The target is the anti-sigma factor antagonist from an Anaerolineaceae bacterium.

Target sequence: MEIRTEIMKRTVLVTVSGEVNSATAPELDQLLREQIAAGHKNLVVNLQDVSFMSSAGLQALIGAQMKVRRMVPPGNVVLSEVPPRLKETFELVGFHHVFTLYDSNLEAVGSF

Starting nanobody, numbered sequentially: EVQLQASGGGFVQPGGSLRLSCAASGATSSNYIMGWFRQAPGKEREFVSAILAGGIAFHYYADSVKGRFTISRDNSKNTVYLQMNSLRAEDTATYYCAWGPLNPRALEFEYWGQGTQVTVSS

All structures and binding effects here were predicted from modelled interfaces, not measured.

## Design 1

The binder's edits were Leu52 to Ile and Gly54 to Ile in CDR2, and Glu110 to Asp in CDR3. Leu52 had touched the target's Ile62 and Val98, Gly54 had grazed Gly94 and nearby residues, and Glu110 had no lasting contact.

Predicted affinity rose, and all three edits were kept. Ile52 met the target's Ile62 and Met66, while Ile54 covered Gly94, Phe95 and Val98, plausibly burying hydrophobic surface that glycine could not. The binder's Ile56 lost its hold on target Leu92.

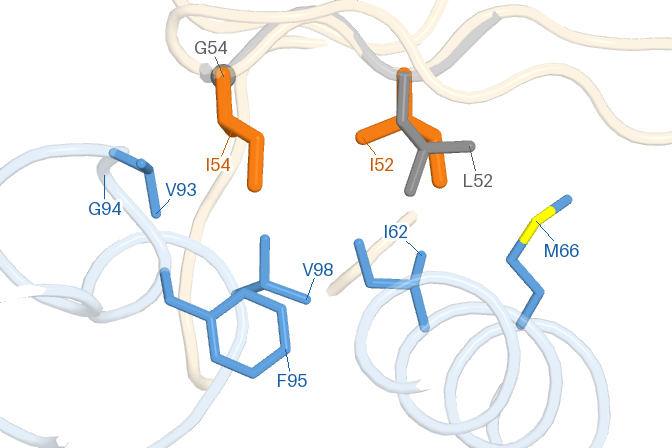
Gly54 to Ile and Leu52 to Ile (old side chains gray, new orange) are overlaid beside target Ile62, Met66, Phe95 and Val98 (blue). The close-ups each come from a single predicted structure, whose polar contacts are dashed; some don't hold up in repeat predictions, and the text doesn't count them.

## Design 2

CDR3 received Leu102 to Trp, Arg105 to Tyr and Leu107 to Asn. Leu102 had rested on the target's His97, Arg105 had a backbone hydrogen bond with Arg69, and Leu107 lay against Gln65, Met66 and Arg69.

Predicted affinity fell sharply, and no reliable pose emerged. Tryptophan may have been too bulky, or asparagine too polar.

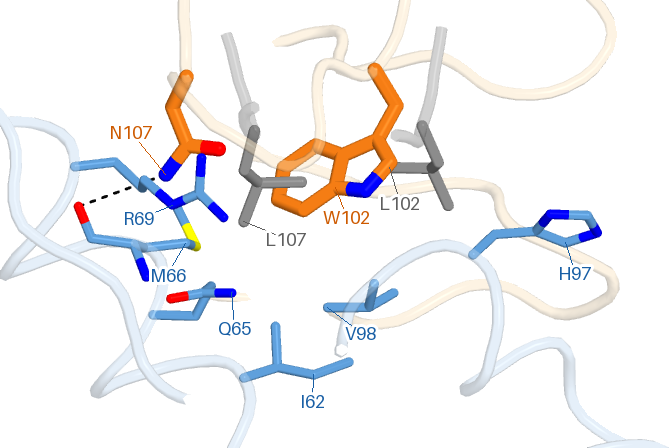
Leu102 to Trp and Leu107 to Asn appear with target Met66, Arg69 and His97.

## Design 3

The edits were Asn31 to Gly in CDR1 and Phe58 to Tyr in CDR2. Asn31 had hydrogen-bonded to the target's His97, and Phe58 sat against target Leu58, Gln59 and Ile62.

By the model, this design was less likely to bind, and its placement was uncertain. Losing Asn31's side chain or adding a hydroxyl to a largely nonpolar contact could explain it.

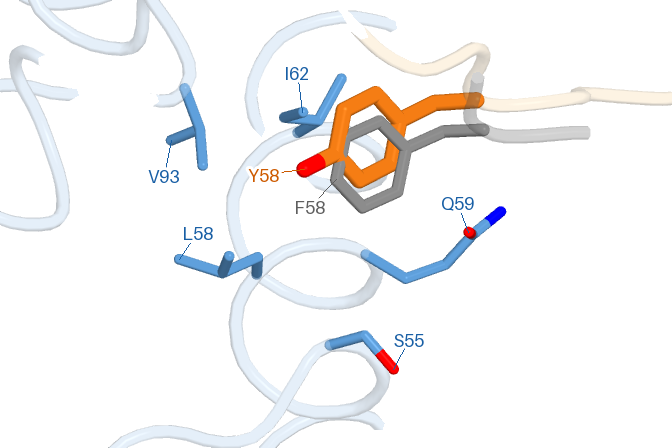
Phe58 to Tyr is shown with target Leu58, Gln59 and Ile62.

## Design 4

Gly55 to Gln was paired with Phe58 to Leu. Gly55 had only brushed the target's Val93, while Phe58 covered target Leu58, Gln59 and Ile62.

Predicted affinity decreased. Gln55 touched the target's Leu92 and formed a backbone hydrogen bond with Val93, but the new leucine fell short of target Leu58. The binder's Ile54 also left target Val98, and its His59 lost a hydrogen bond. These losses probably outweighed the gain.

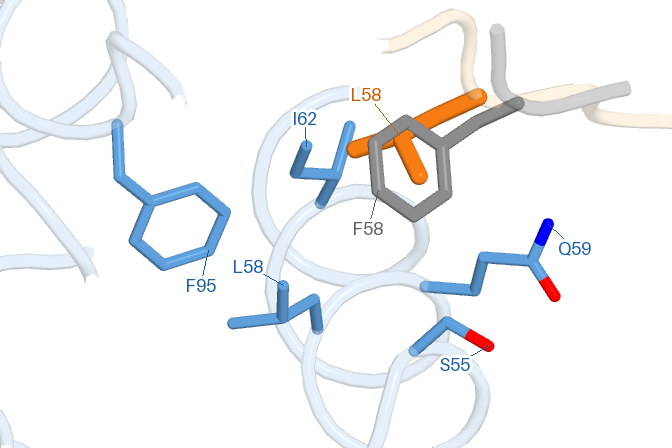
Phe58 to Leu is drawn beside target Leu58, Ile62 and Phe95.

## Design 5

Phe58 to Leu came with Leu102 to Glu, changing the residues against the target's Leu58, Gln59 and Ile62 and against His97.

The model rated binding far less likely and could not settle on a pose. Putting a charge in place of Leu102's nonpolar contact may have compounded the loss of the ring.

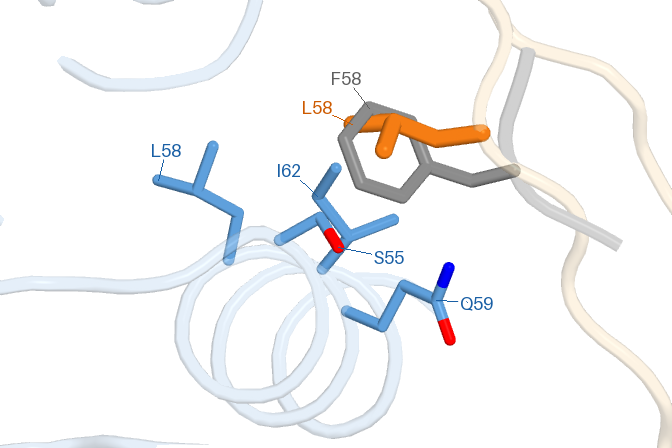
Phe58 to Leu appears near target Leu58, Gln59 and Ile62.

## Design 6

CDR3 took Asn103 to Arg and Phe109 to Leu. Asn103 had a backbone-to-backbone hydrogen bond with the target's His97, and Phe109 had no persistent contact.

Predicted affinity dropped steeply, with no dependable pose. The contacts do not explain this, though either edit might have reshaped the loop.

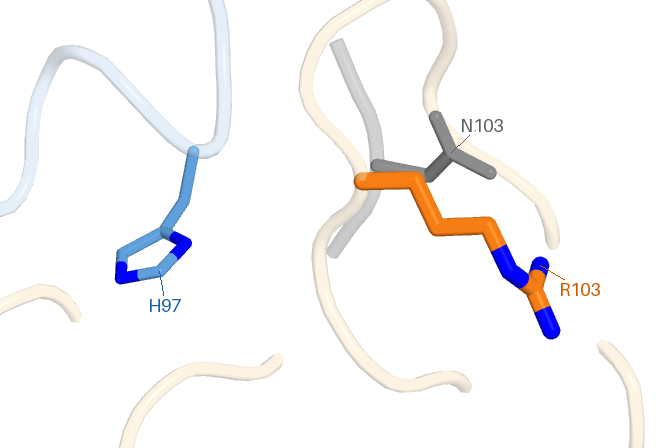
Asn103 to Arg is shown beside target His97.

## Design 7

The edits were Phe58 to Ser, Leu102 to Asp and Phe109 to Tyr. Phe58 had contacted the target's Leu58, Gln59 and Ile62, Leu102 had touched His97, and Phe109 nothing consistently.

A large fall in predicted affinity followed, and the pose was unresolved. Small polar side chains probably could not replace the hydrophobic contacts.

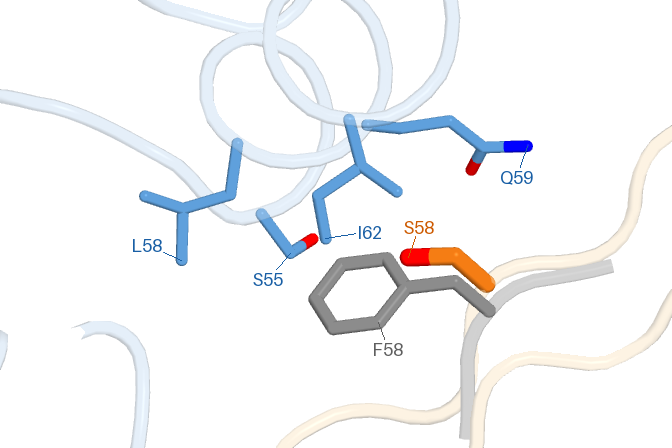
Phe58 to Ser is overlaid on the earlier pose, by target Leu58 and Ile62.

## Design 8

Ile54 to Lys accompanied Leu107 to Asp. Ile54 had covered the target's Gly94, Phe95 and Val98, and Leu107 its Gln65, Met66 and Arg69.

Binding became much less likely by the model, which found no convincing placement. Both edits put charges at largely nonpolar contacts, where shedding water is probably costly.

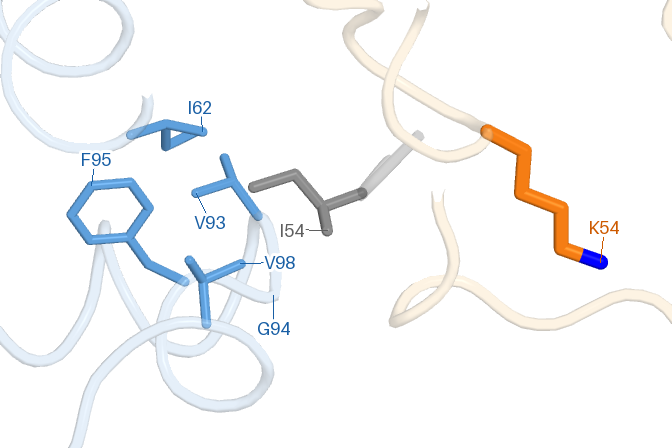
Ile54 to Lys is overlaid on the earlier pose, by target Phe95 and Val98.

## Design 9

This design combined Ala50 to Tyr, Pro104 to Ser and Arg105 to Ala. Ala50 had grazed the target's Met66, and Pro104 had lain on His97 and Phe99. Both Pro104 and Arg105 had backbone hydrogen bonds with target Arg69.

Predicted affinity fell, leaving the pose in doubt. Serine may have loosened CDR3, or tyrosine crowded target Met66.

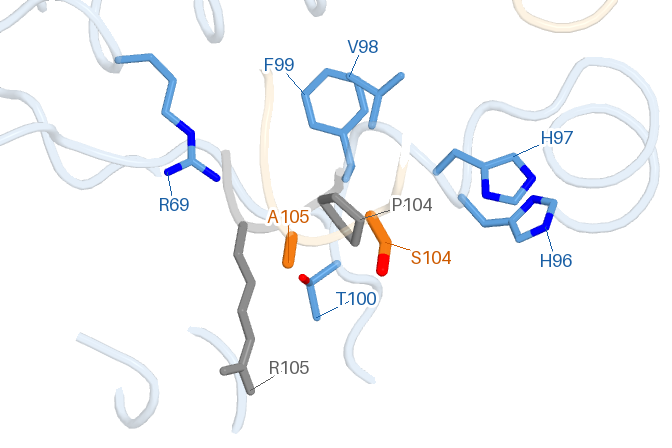
Pro104 to Ser and Arg105 to Ala appear with target Arg69, His97 and Phe99.

## Design 10

The edits were Ile56 to Gln and Ala106 to Pro. Ile56 no longer had a steady contact, and Ala106 only skimmed the target's Arg69.

Predicted affinity increased, making this the best design so far. Pro106 settled on the target's Val98, Gln56 grazed Ser55, and the binder's Leu107 gained a backbone hydrogen bond with target Arg70. Proline may have stiffened CDR3 usefully, although the binder's Asn103 and Pro104 released target His97, and Ile52 left target Ile62.

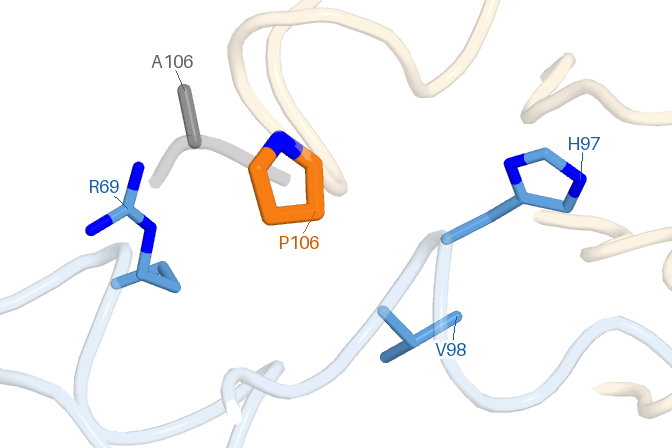
Ala106 to Pro is shown with target Arg69, His97 and Val98.

## Design 11

Ile54 to Leu was joined by Pro106 to Asn. Ile54 had touched the target's Phe95 and Val98, and Pro106 also touched Val98.

The modelled affinity decreased. Leu54 kept those contacts and added target Gly94, but Asn106 merely brushed Arg69, and Leu107's bond to target Arg70 disappeared. Despite new contacts elsewhere, losing proline's packing and rigidity seems the likelier cause.

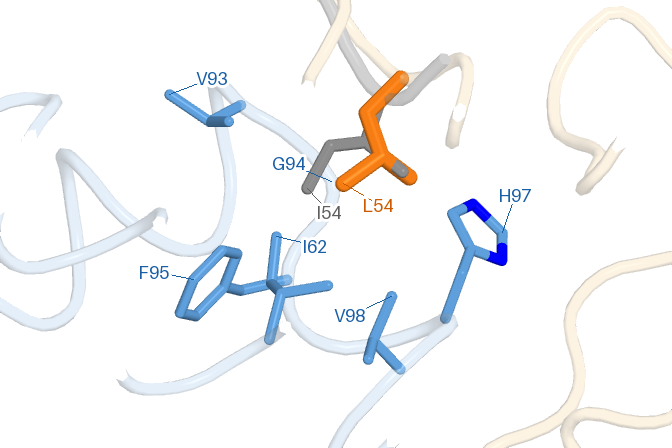
Ile54 to Leu is drawn against target Gly94, Phe95 and Val98.

## Design 12

The edits were Ile54 to Asn and Leu107 to Phe. Ile54 had rested on the target's Phe95 and Val98, while Leu107 met Gln65, Met66 and Val98 and bonded to Arg70.

Predicted affinity fell heavily, without a trustworthy pose. Asparagine probably suited the hydrophobic patch poorly, and phenylalanine may not have fitted leucine's space.

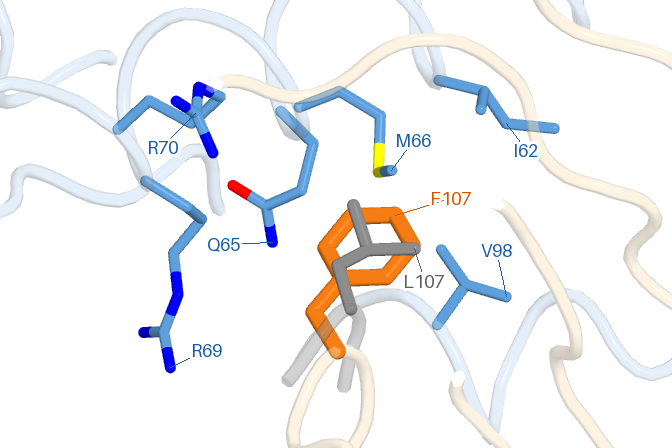
Leu107 to Phe appears among target Gln65, Met66, Arg70 and Val98.

## Design 13

Phe58 to Gly and Leu107 to Val altered the residues against the target's Leu58, Gln59 and Ile62 and against Gln65, Met66 and Val98.

The design was far less likely to bind, by the model, and had no clear pose. Shortening both side chains presumably left gaps.

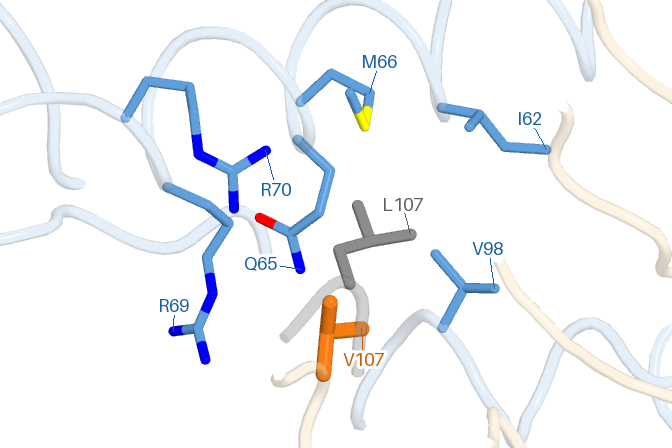
Leu107 to Val is overlaid on the earlier pose, by target Met66 and Val98.

## Design 14

CDR2 received Ile52 to Val and His59 to Asp. Ile52 had touched the target's Met66, and His59 had a backbone hydrogen bond with target Gln59.

Predicted affinity decreased greatly, and the binder adopted a different pose. Val52 now met the target's Ile62 and Phe95, while Asp59 held no contact. The original residues may have helped set CDR2's orientation.

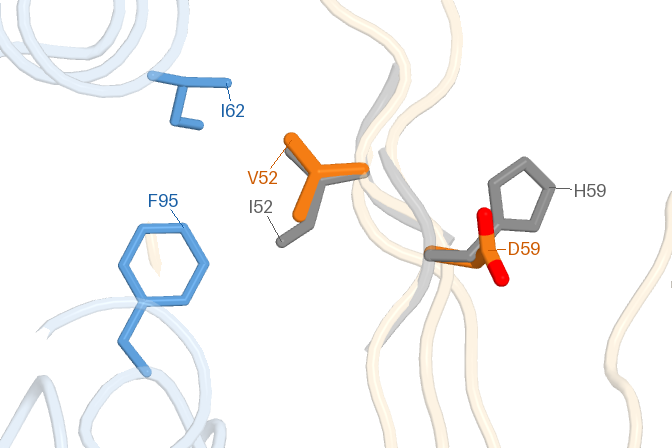
Ile52 to Val and His59 to Asp are overlaid on the new pose, with target Ile62 and Phe95.

## Design 15

Phe58 to Leu was combined with Pro106 to Phe. Phe58 had lain on the target's Leu58, Gln59 and Ile62, and Pro106 on Val98.

The computed affinity fell a long way, and no firm pose was found. Reduced coverage at 58 or a bulkier, looser CDR3 could be responsible.

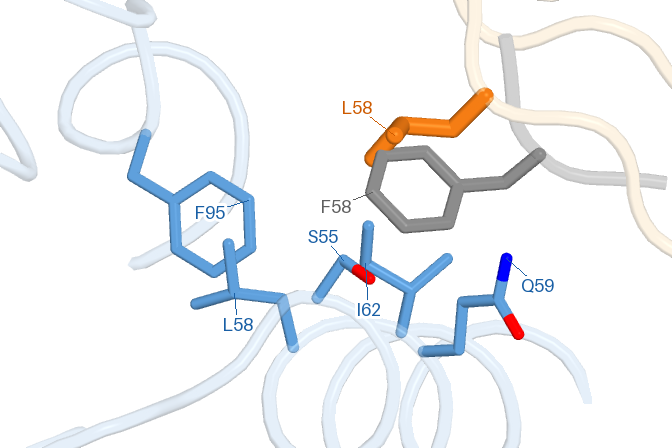
Phe58 to Leu is shown with target Leu58, Ile62 and Phe95.

## Design 16

The edits were Gly55 to Ala, where glycine grazed the target's Val93, and Phe58 to Met, against target Leu58, Gln59 and Ile62.

Binding was predicted to be much less likely, with the placement undetermined. Flexible methionine may have been a poor substitute for a flat ring.

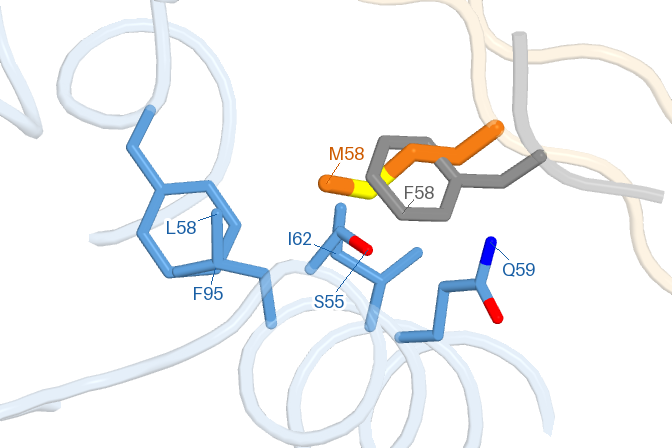
Phe58 to Met appears beside target Leu58, Ile62 and Phe95.

## Design 17

Gly55 to Ala was paired with Ala57 to Pro. Gly55 had lightly touched the target's Val93, and Ala57 had no stable contact.

Predicted affinity rose greatly, and both edits were kept. The binder's Ala55 and Gln56 each touched target Val93 and hydrogen-bonded to it backbone to backbone. Ile54 traded target Phe95 for His97, and Ile52 left Met66. Pro57 made no steady contact, so it may have acted with alanine to preorganize CDR2. Ala55's presence here points to Met58 as the likelier problem in design 16.

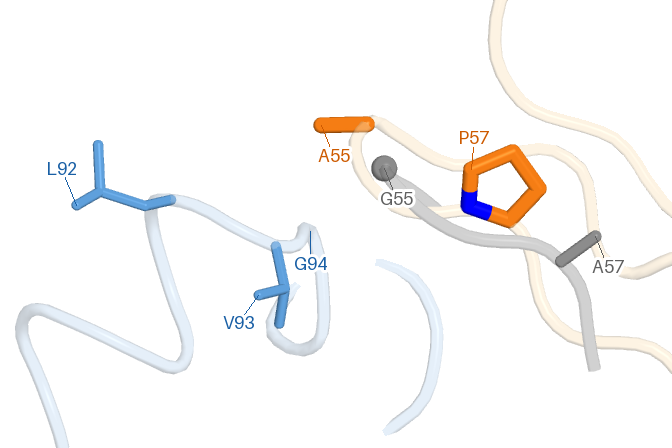
Gly55 to Ala and Ala57 to Pro are shown near target Leu92, Val93 and Gly94.

## What the target wants

Design 17 was the best overall, with a confidently modelled interface and far higher predicted affinity than the start.

Final sequence: EVQLQASGGGFVQPGGSLRLSCAASGATSSNYIMGWFRQAPGKEREFVSAIIAIAQPFHYYADSVKGRFTISRDNSKNTVYLQMNSLRAEDTATYYCAWGPLNPRPLEFDYWGQGTQVTVSS

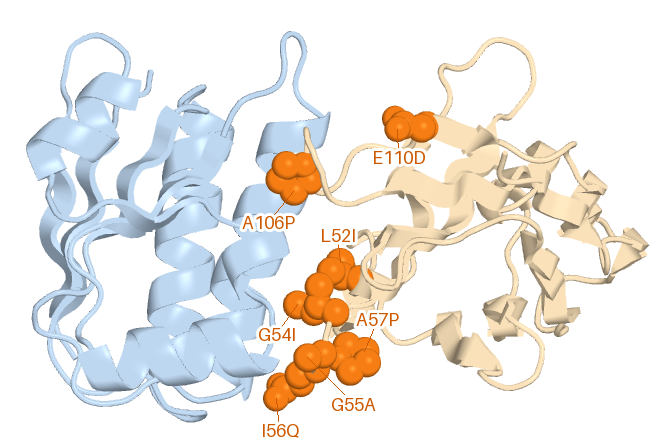
The final complex shows the target in pale blue, the binder in pale orange and changed side chains as orange spheres.

The predictions favored hydrophobic side chains of particular shapes: the binder's Phe58 against target Leu58, Ile62 and Phe95; Ile54 against Gly94, His97 and Val98; Leu102 on His97; and Leu107 against Gln65, Met66 and Val98. They also favored restrained loops, with Ala55 and Pro57 beside the backbone bonds to target Val93, and Pro106 on target Val98.

Polar contacts completed the modelled interface. The binder's Asn31, His59 and Tyr60 hydrogen-bonded to target His97, Gln59 and Lys67, respectively, while its Asp63 and Glu108 formed salt bridges with target Arg33 and Arg69.

The predictions argued against replacing Phe58, Leu102, Pro106 or Leu107, and against polar or charged residues at 54. Because every design combined edits, these preferences remain inferences, best supported at position 58, where every substitution accompanied a fall in predicted affinity.